Engineer: How does a nanobody grip a site that mixes acidic and basic side chains with aromatic and aliphatic patches? That is the problem posed by this type 12 methyltransferase from Candidatus Pelagibacterales.

Target: MKYPGAELDNFDKATIWRKYIFFQIKKFIKGNVLEVGAGIGSFTNNYKNLPNKITLSEIDQENLSLIKKKFKDANINFTGDLTKNIKRNFDTIMYLNVLEHIEDDTKEINEAFQKLNPGGFLVILVPAHNNLYSEFDKAIGHFRRYEIKYFRNLKVNNSKLIKLNFLDSAGYFLYYINKIFFKKEVYPSKLKIYIWDKFFTPITFILDKILFYKFGKNILYVIQKSDT

Starting nanobody: QVQLVESGGGLVQAGGSLRLSCAASGSISRIVQMGWYRQAPGKQRELVAVITKGGLTTYADSVEGRSTISSDNAKNTVYLQLSSLKPEDTAVYYCNALKLLGLSGPEFRDYWGQGTQVTVSS

Computed backbone of the complex, before any changes:
């Protein structure tokens, strides 16, 4: 049966991309870890076997039930709570493609930062470039894409900037080409996602380094809480 | 689990109008699109209209100009108004919801209602 939204049953989407993200942030994953907006746990697969104490936060009850089943482990905790309502602190808090879904993003950043132990890391990955805001972004409820200056100018008390750079230069150039030359489909086809992940993500691993992380479809932002 | 409940189907004379409703319940926080598909006897299921979370609408050519899709986010309900109905519009109409499963590498799942019969008499 052919209709929009039909699934290919047998492949995990964007696995190389998630491995690339893990490569970029693995040194910040320490101690007691919170992953906000864990979804169905696709990124979690990359670090689940580390000796960290892991908490996965997911507000969607169906996805929460799925990850509880998927990750039955003594070191993994699950919550449906928003970050501000979690009653404990963490050494690492990750927002991977989550913040753009939150209307008051600056408030969320400050609330998450308050949940860090001294020396802890807040890790944020978001879509870049306001001029690339598309029908896809609108359709899935993104409030915005980000300019790097937003993070450069962001003041978070007792924080130290550790990393602020672009990722996915190959995806950036593909997205620009697609926007100019192709009919705007709202949702990318599964084939386009597969080609991007399997073919262009390995290219972006090299290209990002060559370009000194100065171009990309995403921004990686990492801040550390002071040791006091 | 997402549950979709259609209503508003029935028998209508050619040239008439009909309003279909679909209410979503359950784990709906990441639904990013809702809409309507239809399947006539012996035919494949086909798109009628969709509306995204951001308000973008898309219509099949066969109903463009005589259909309107809208949403009421407070009730988690999507409506399809069909007018100038033709016997060819006779089909089972299915509500569809598209749910975003993963934020960092977009993955989607479709959910379907049980269907509501629309019959247009000549």
């Amino acid at each position: 049966m052919k209709y929009p939204g039909a699934e290919l049953d047998n492949f995990d989407k964007a696995t190389i991309w998630r491995k690339y993200i893990f490569f970029q942030i693995k040194k910040f994953i320490k101690g007691n870890v919170l992953e906000v907006g864990a979804g169905i746990g696709s990124f979690t697969n990359n670090y689940k076997n580390l000796p960290n104490k892991i908490t996965l936060s997911e507000i969607d009850q169906e996805n929460l039930s799925l990850i509880k089943k998927k990750f039955k482990d003594a070191n993994i905790n699950f919550t449906g709570d928003l970050t501000k309502n979690i009653k404990r602190n963490f050494d690492t808090i990750m927002y991977l493609n989550v913040l753009e879904h939150i209307e008051d993003d600056t408030k969320e950043i400050n609330e998450a930062f308050q949940k860090l132990n001294p020396g802890g890391f807040l890790v944020i990955l978001v879509p870049a470039h306001n001029n690339l805001y598309s029908e896809f972004d609108k359709a899935i409820g993104h409030f915005r894409r980000y300019e790097i200056k937003y993070f450069r100018n962001l003041k978070v008390n007792n924080s130290k900037l550790i990393k602020l750079n672009f990722l996915d230069s190959a995806g950036y150039f593909l997205y620009y080409i697609n926007k100019i030359f192709f009919k705007k489909e709202v949702y990318p086809s599964k084939l386009k996602i597969y080609i991007w992940d399997k073919f262009f993500t390995p290219i972006t691993f090299i290209l990002d380094k060559i370009l000194f992380y100065k171009f990309g479809k995403n921004i990686l932002y990492v801040i550390q809480k002071s040791d006091t | 689990q997402v549950q979709l409940v259609e209503s508003g189907g029935g028998l209508v004379q050619a040239g008439g109008s009909l309003r279909l409703s679909c209410a979503a319940s359950g784990s709906i926080s990441r639904i990013v699109q809702m809409g309507w598909y239809r399947q006539a006897p012996g035919k494949q299921r086909e798109l009628v209209a969709v509306i995204t979370k951001g308000g973008l609408t898309t219509y099949a050519d066969s109903v463009e100009g005589r259909s309107t899709i809208s949403s009421d986010n407070a009730k988690n309900t999507v409506y399809l108004q069909l007018s100038s109905l033709k016997p060819e519009d006779t089909a089972v109409y299915y509500c569809n919801a598209l749910k975003l499963l993963g934020l960092s590498g977009p993955e989607f799942r479709d959910y379907w209602g049980q269907g509501t019969q629309v019959t247009v008499s000549s």

Analyst: It has to match charges and cover hydrophobic surface without stranding polar groups. Every structure and binding outcome here is a computed prediction, with no assay behind it. Numbering runs sequentially along each chain, without an antibody scheme. Each candidate is compared with the parent sequence, the best design so far.

Engineer: Does E107D, in CDR3, make a better binder?

Analyst: No, it is predicted to be poorer, so the parent stays. The glutamate lies against target K13, near the like charge of D12. Aspartate instead forms a salt bridge with target R18, which looks favorable. Binder G105 loses its backbone hydrogen bond to that arginine, but the contacts don't fully explain the decline.

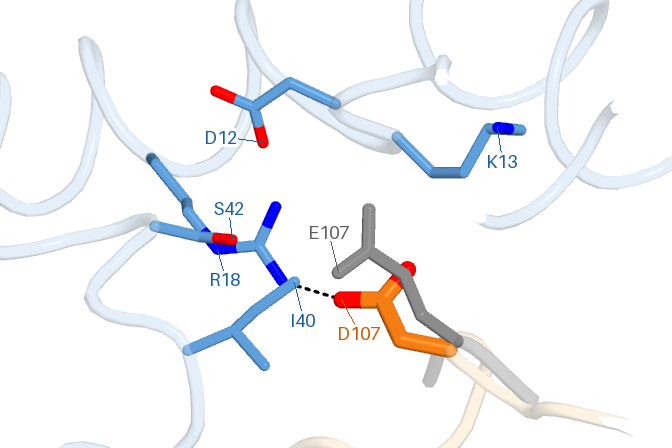
E107D near target D12, K13 and R18, with the old side chain gray, the new one orange and target residues blue. Throughout, dashed lines are the polar contacts of just the one model drawn; the text goes by what most predictions agree on, which may be fewer bonds.

Engineer: Do K99E and D110E, both in CDR3, reduce the hold?

Analyst: Yes, the predicted hold drops sharply, and no reliable pose emerges. Binder K99 forms salt bridges with target D60 and E62, whereas D110 has no consistent partner. Placing an acid against those acids is the likely cause, though the swaps aren't separated.

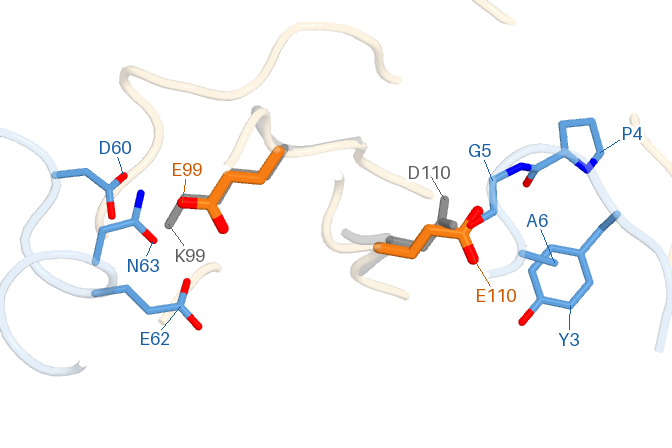
K99E and D110E overlaid on the parent pose, near target Y3, D60, E62 and N63.

Engineer: Is L98K with P106I, also in CDR3, a neutral change?

Analyst: No, it is predicted to be beneficial and becomes the parent sequence. Lysine keeps the leucine's contact with target Y187. Position 106 leaves target F136 for K13, A14 and W196, whose nonpolar surfaces plausibly suit isoleucine. The pose shifts too, and binder S104 gains a hydrogen bond to target R18. Neither swap can take sole credit.

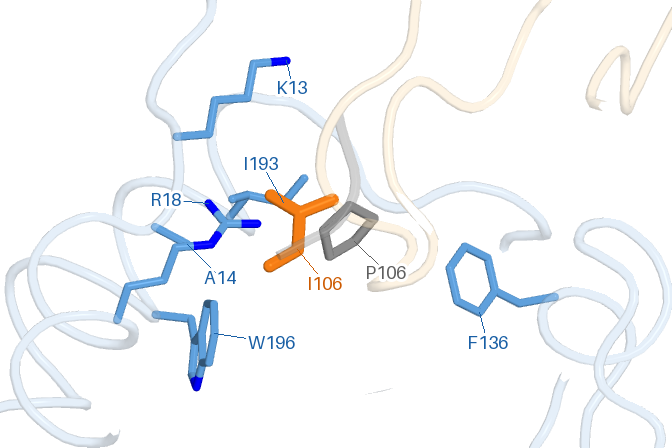
P106I among target K13, A14, F136 and W196.

Engineer: Should I expect L100M, in CDR3, to leave binding intact or change it?

Analyst: Expect a change for the better, and the swap carries forward. Leucine only grazes target N63, H101 and I140, while methionine settles against I140. Its flexible, unbranched chain probably fits that hydrophobic surface more closely.

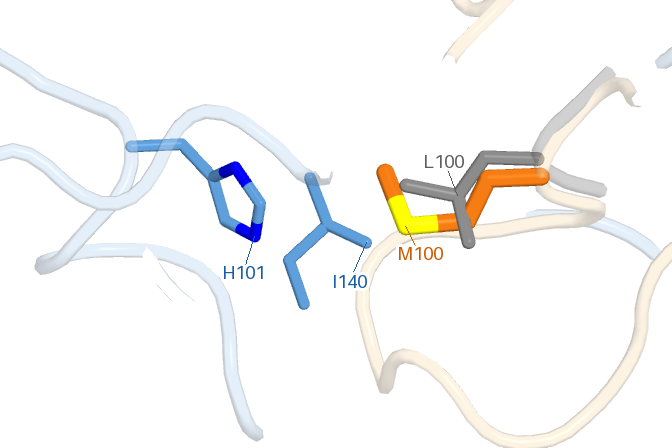
L100M beside target H101 and I140.

Engineer: Which way does binding move with L56K in CDR2 plus E107D?

Analyst: Neither way in the prediction, so the parent stays. Lysine keeps the contact with target E135 and adds V186, without forming a salt bridge. In this parent, binder E107 already pairs with target R18 and hydrogen-bonds to the K13 backbone. Aspartate keeps the pairing, loses that bond and touches I40. The two swaps could be mild or could cancel out.

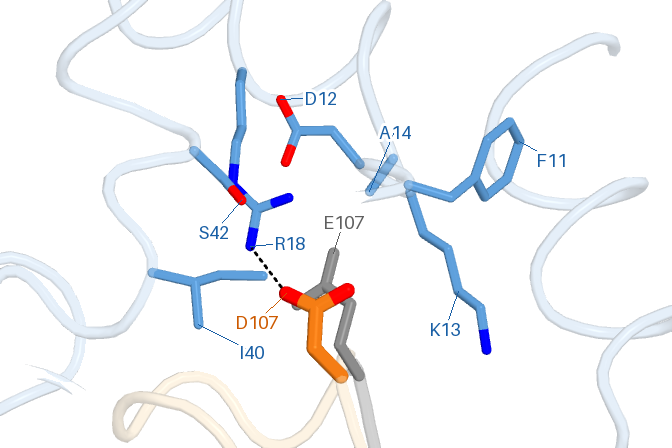
E107D near target F11, K13, R18 and I40.

Engineer: Is the V32T version, changed in CDR1, a better binder?

Analyst: Yes, it is modelled as better and becomes the parent. Valine rests against target I140 and Y187, with a backbone hydrogen bond to the tyrosine. Threonine, similar in shape, keeps all that, touches A139 and adds a side-chain hydrogen bond to Y187. The hydroxyl probably accounts for the gain.

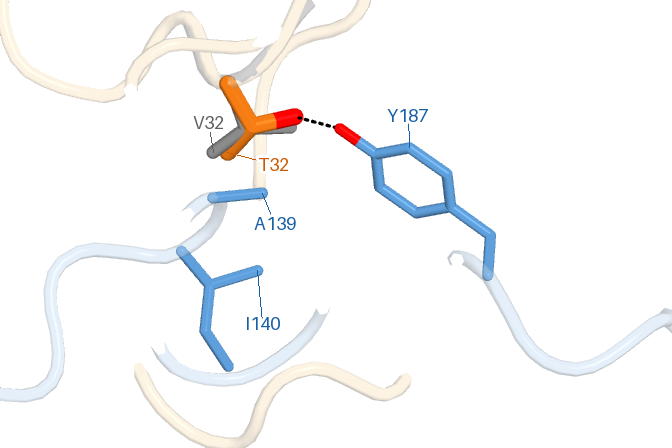
V32T beside target A139, I140 and Y187.

Engineer: Does S29N, in CDR1, weaken the hold?

Analyst: No, the predicted hold is unaffected, and the parent stays. Serine only brushes target D60 in this parent, and asparagine finds no lasting partner, so there seems little to lose.

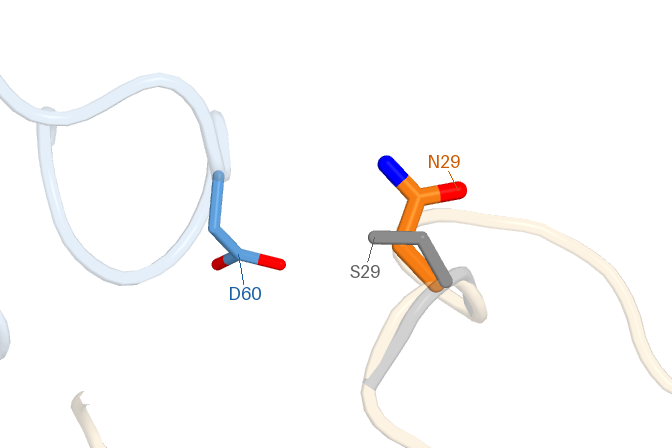
S29N near target D60.

Engineer: Is T52I in CDR2 with L103I in CDR3 neutral?

Analyst: No, the pair is predicted to be detrimental and is dropped. Isoleucine 52 keeps target A139 and adds V186. Isoleucine 103 keeps target V98 and H101, including the backbone hydrogen bond to the histidine. Binder M100 loses a contact it has in the parent with H101, but the contacts don't show which swap is responsible.

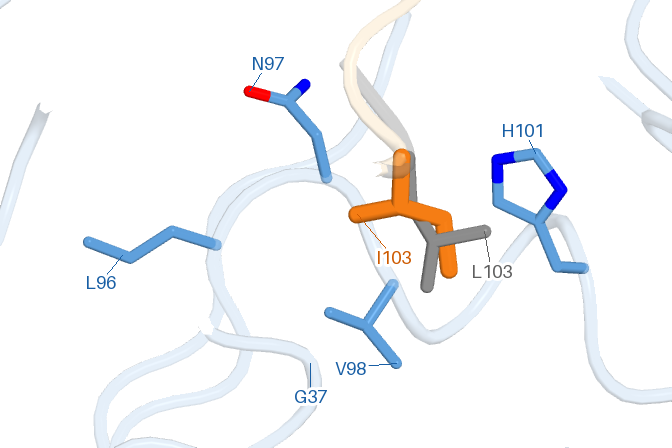
L103I beside target N97, V98 and H101.

Engineer: Do S27K and T32I, both in CDR1, leave binding intact?

Analyst: No, predicted binding changes greatly for the worse. Lysine touches target E62 but gives up the serine's hydrogen bond to its backbone, with no salt bridge in return. Isoleucine keeps the packing at position 32 but cannot make the side-chain hydrogen bond to target Y187. Either loss could matter.

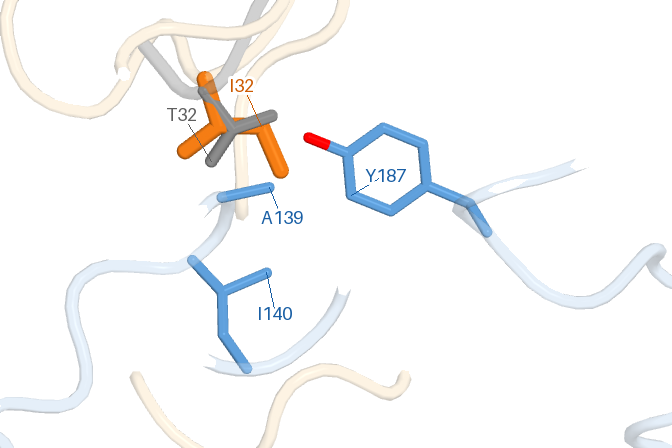
T32I beside target A139, I140 and Y187.

Engineer: What direction does binding take with S27D alone?

Analyst: No directional change is predicted, so serine stays. Aspartate preserves the hydrogen bond to the target E62 backbone and lies against Q61 and E62. Keeping that bond may matter more here than charge, since an acid is tolerated beside an acid.

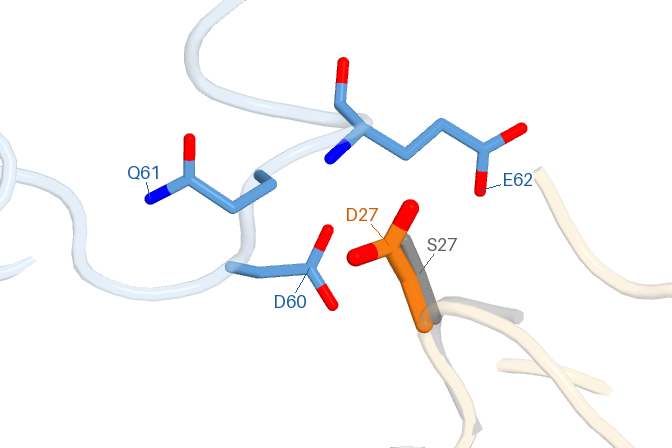
S27D near target D60, Q61 and E62.

Engineer: Does M100N give a better binder?

Analyst: No, a far poorer one in the prediction. Methionine lies against target H101 and I140, and asparagine reaches only I140. Binder T32 also loses its packing and backbone hydrogen bond with target Y187. A short polar amide probably fills this spot badly, unsettling the neighboring loop.

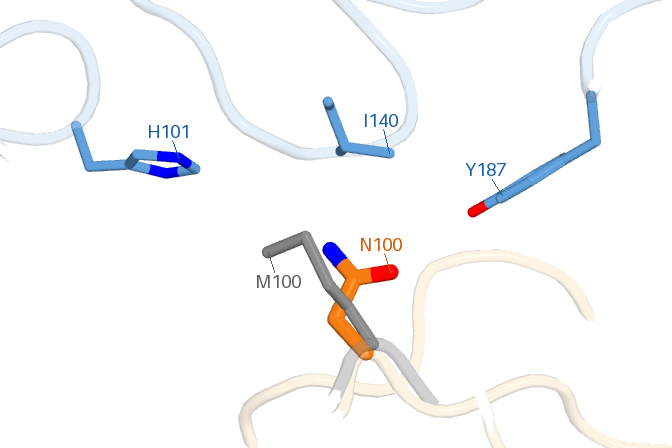
M100N near target H101, I140 and Y187.

Engineer: Does L101E, in CDR3, loosen the hold?

Analyst: Yes, the modelled hold is reduced. Binder L101 covers target F11 and I40, while glutamate keeps only I40. Binder E107 also loses its bond to the target K13 backbone. A charged group probably suits this greasy patch poorly.

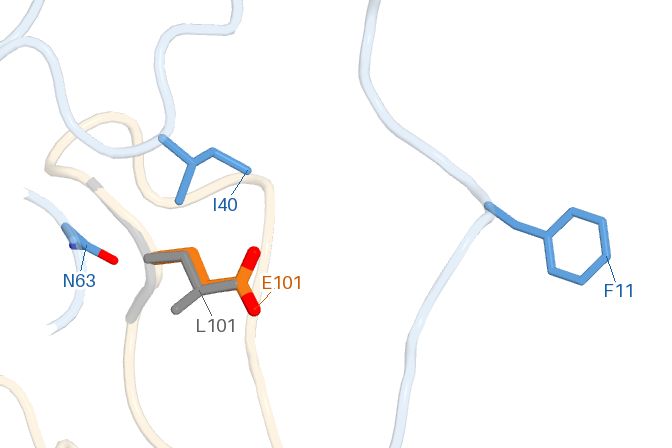
L101E near target F11, I40 and N63.

Engineer: Is Y111W, in CDR3, neutral?

Analyst: Yes, it is predicted to be neutral, and tyrosine stays. Its hydrogen bond to target E62 disappears, with tryptophan hardly reaching that residue. The bond seems dispensable, perhaps because other binder residues also engage E62.

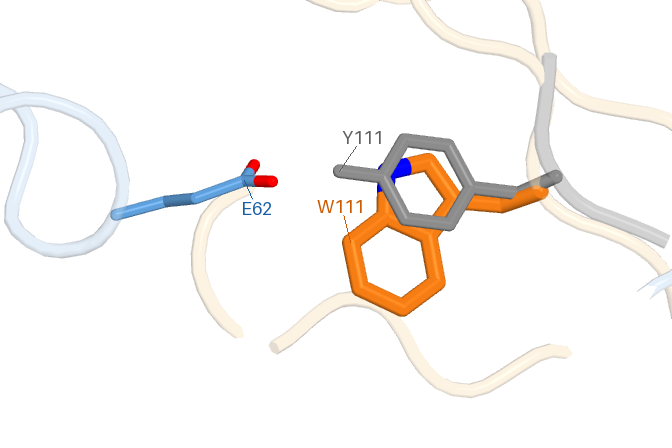
Y111W beside target E62.

Engineer: Should E107W leave binding intact or change it?

Analyst: The prediction is a large change for the worse. Tryptophan lies against target D12, R18, I40 and S42, but forfeits the salt bridge with R18 and the hydrogen bond to the K13 backbone. Binder S104 loses its bond to R18 too. Bulk apparently cannot replace this polar network.

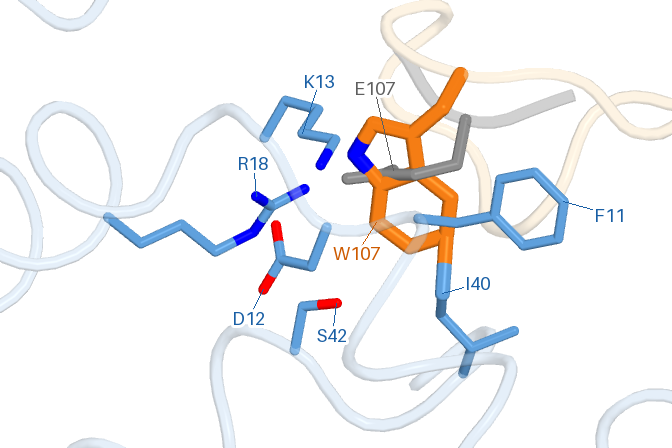
E107W among target D12, K13, R18, I40 and S42.

Engineer: Which way does M100F move binding?

Analyst: Steeply downward, as modelled. Phenylalanine keeps target H101 but loses I140. Binder T32 no longer rests against target Y187, and binder L103 loses its backbone bond to H101. Alongside leucine and asparagine, this suggests the position needs methionine's reach and flexibility, with hydrophobicity alone falling short.

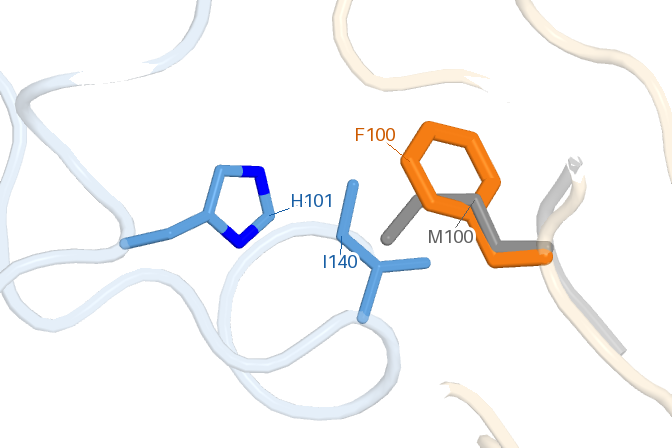
M100F beside target H101 and I140.

Engineer: Is T32S a better binder than the parent?

Analyst: No, they are predicted to be on par, and threonine stays. Serine retains the contacts with target A139, I140 and Y187, hydrogen bonds included. That supports the hydroxyl as the useful feature, with the methyl group optional.

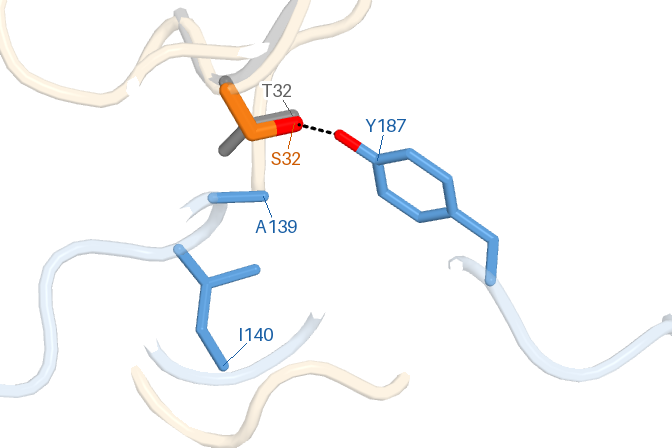
T32S beside target A139, I140 and Y187.

Engineer: Do G54W in CDR2 and S104R in CDR3 reduce the hold?

Analyst: Yes, the predicted hold is much reduced. Tryptophan spreads over target K138, A139 and G141, where glycine makes scant contact. Arginine touches target W17 and hydrogen-bonds to N97, but loses the serine's bond to R18. Binder T32 also loses its packing against target Y187. Crowding by either large side chain, or a positive charge near R18, could be responsible.

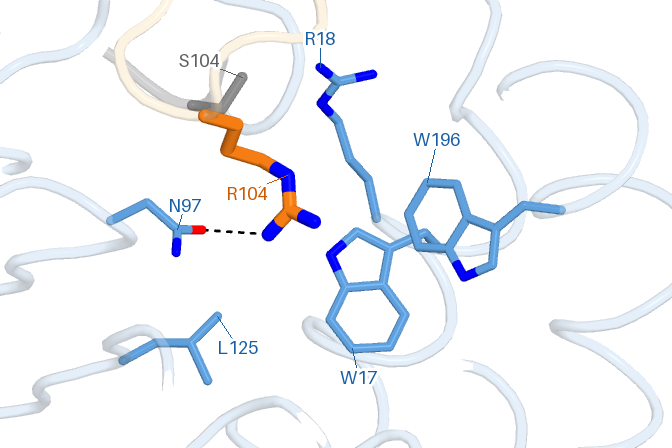
S104R near target W17, R18, N97 and W196.

Engineer: Which design comes out best overall?

Analyst: The one carrying V32T, L98K, L100M and P106I. It is predicted to bind far better than the starting nanobody, with a confidently modelled interface.

Final sequence: QVQLVESGGGLVQAGGSLRLSCAASGSISRITQMGWYRQAPGKQRELVAVITKGGLTTYADSVEGRSTISSDNAKNTVYLQLSSLKPEDTAVYYCNAKKMLGLSGIEFRDYWGQGTQVTVSS

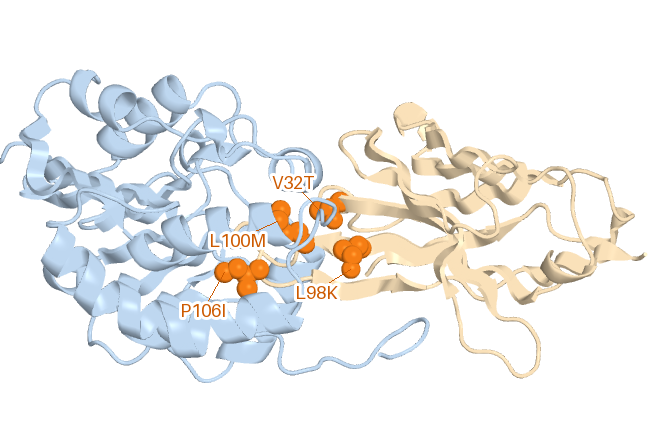
The final complex, with the target pale blue, the binder pale orange and side chains that differ from the start as orange spheres.

Engineer: What does this target want from a binder?

Analyst: The predictions favor an interface carried mainly by CDR3, supported by CDR1. For packing, they favor binder M100 against target H101 and I140, and binder L101 over target F11 and I40. Binder I106 by target W196 and binder K98 by target Y187 are favored as a pair. Position 32 does best with a small hydroxyl side chain that bonds to target Y187.

For charge, they favor glutamate at 107, facing target R18, and apparently a positive residue at 99, facing target D60 and E62. Binder R30, F108 and R109 also make contacts but are never varied. Positions 29 and 111 tolerate the swaps tried, and 27 accepts aspartate.

The predictions argue against a short polar or rigid aromatic residue at 100, an acid at 101 and tryptophan at 107. Less certainly, since these swaps come in pairs, they disfavor reversing the charge at 99 and adding bulk at 54 and 104.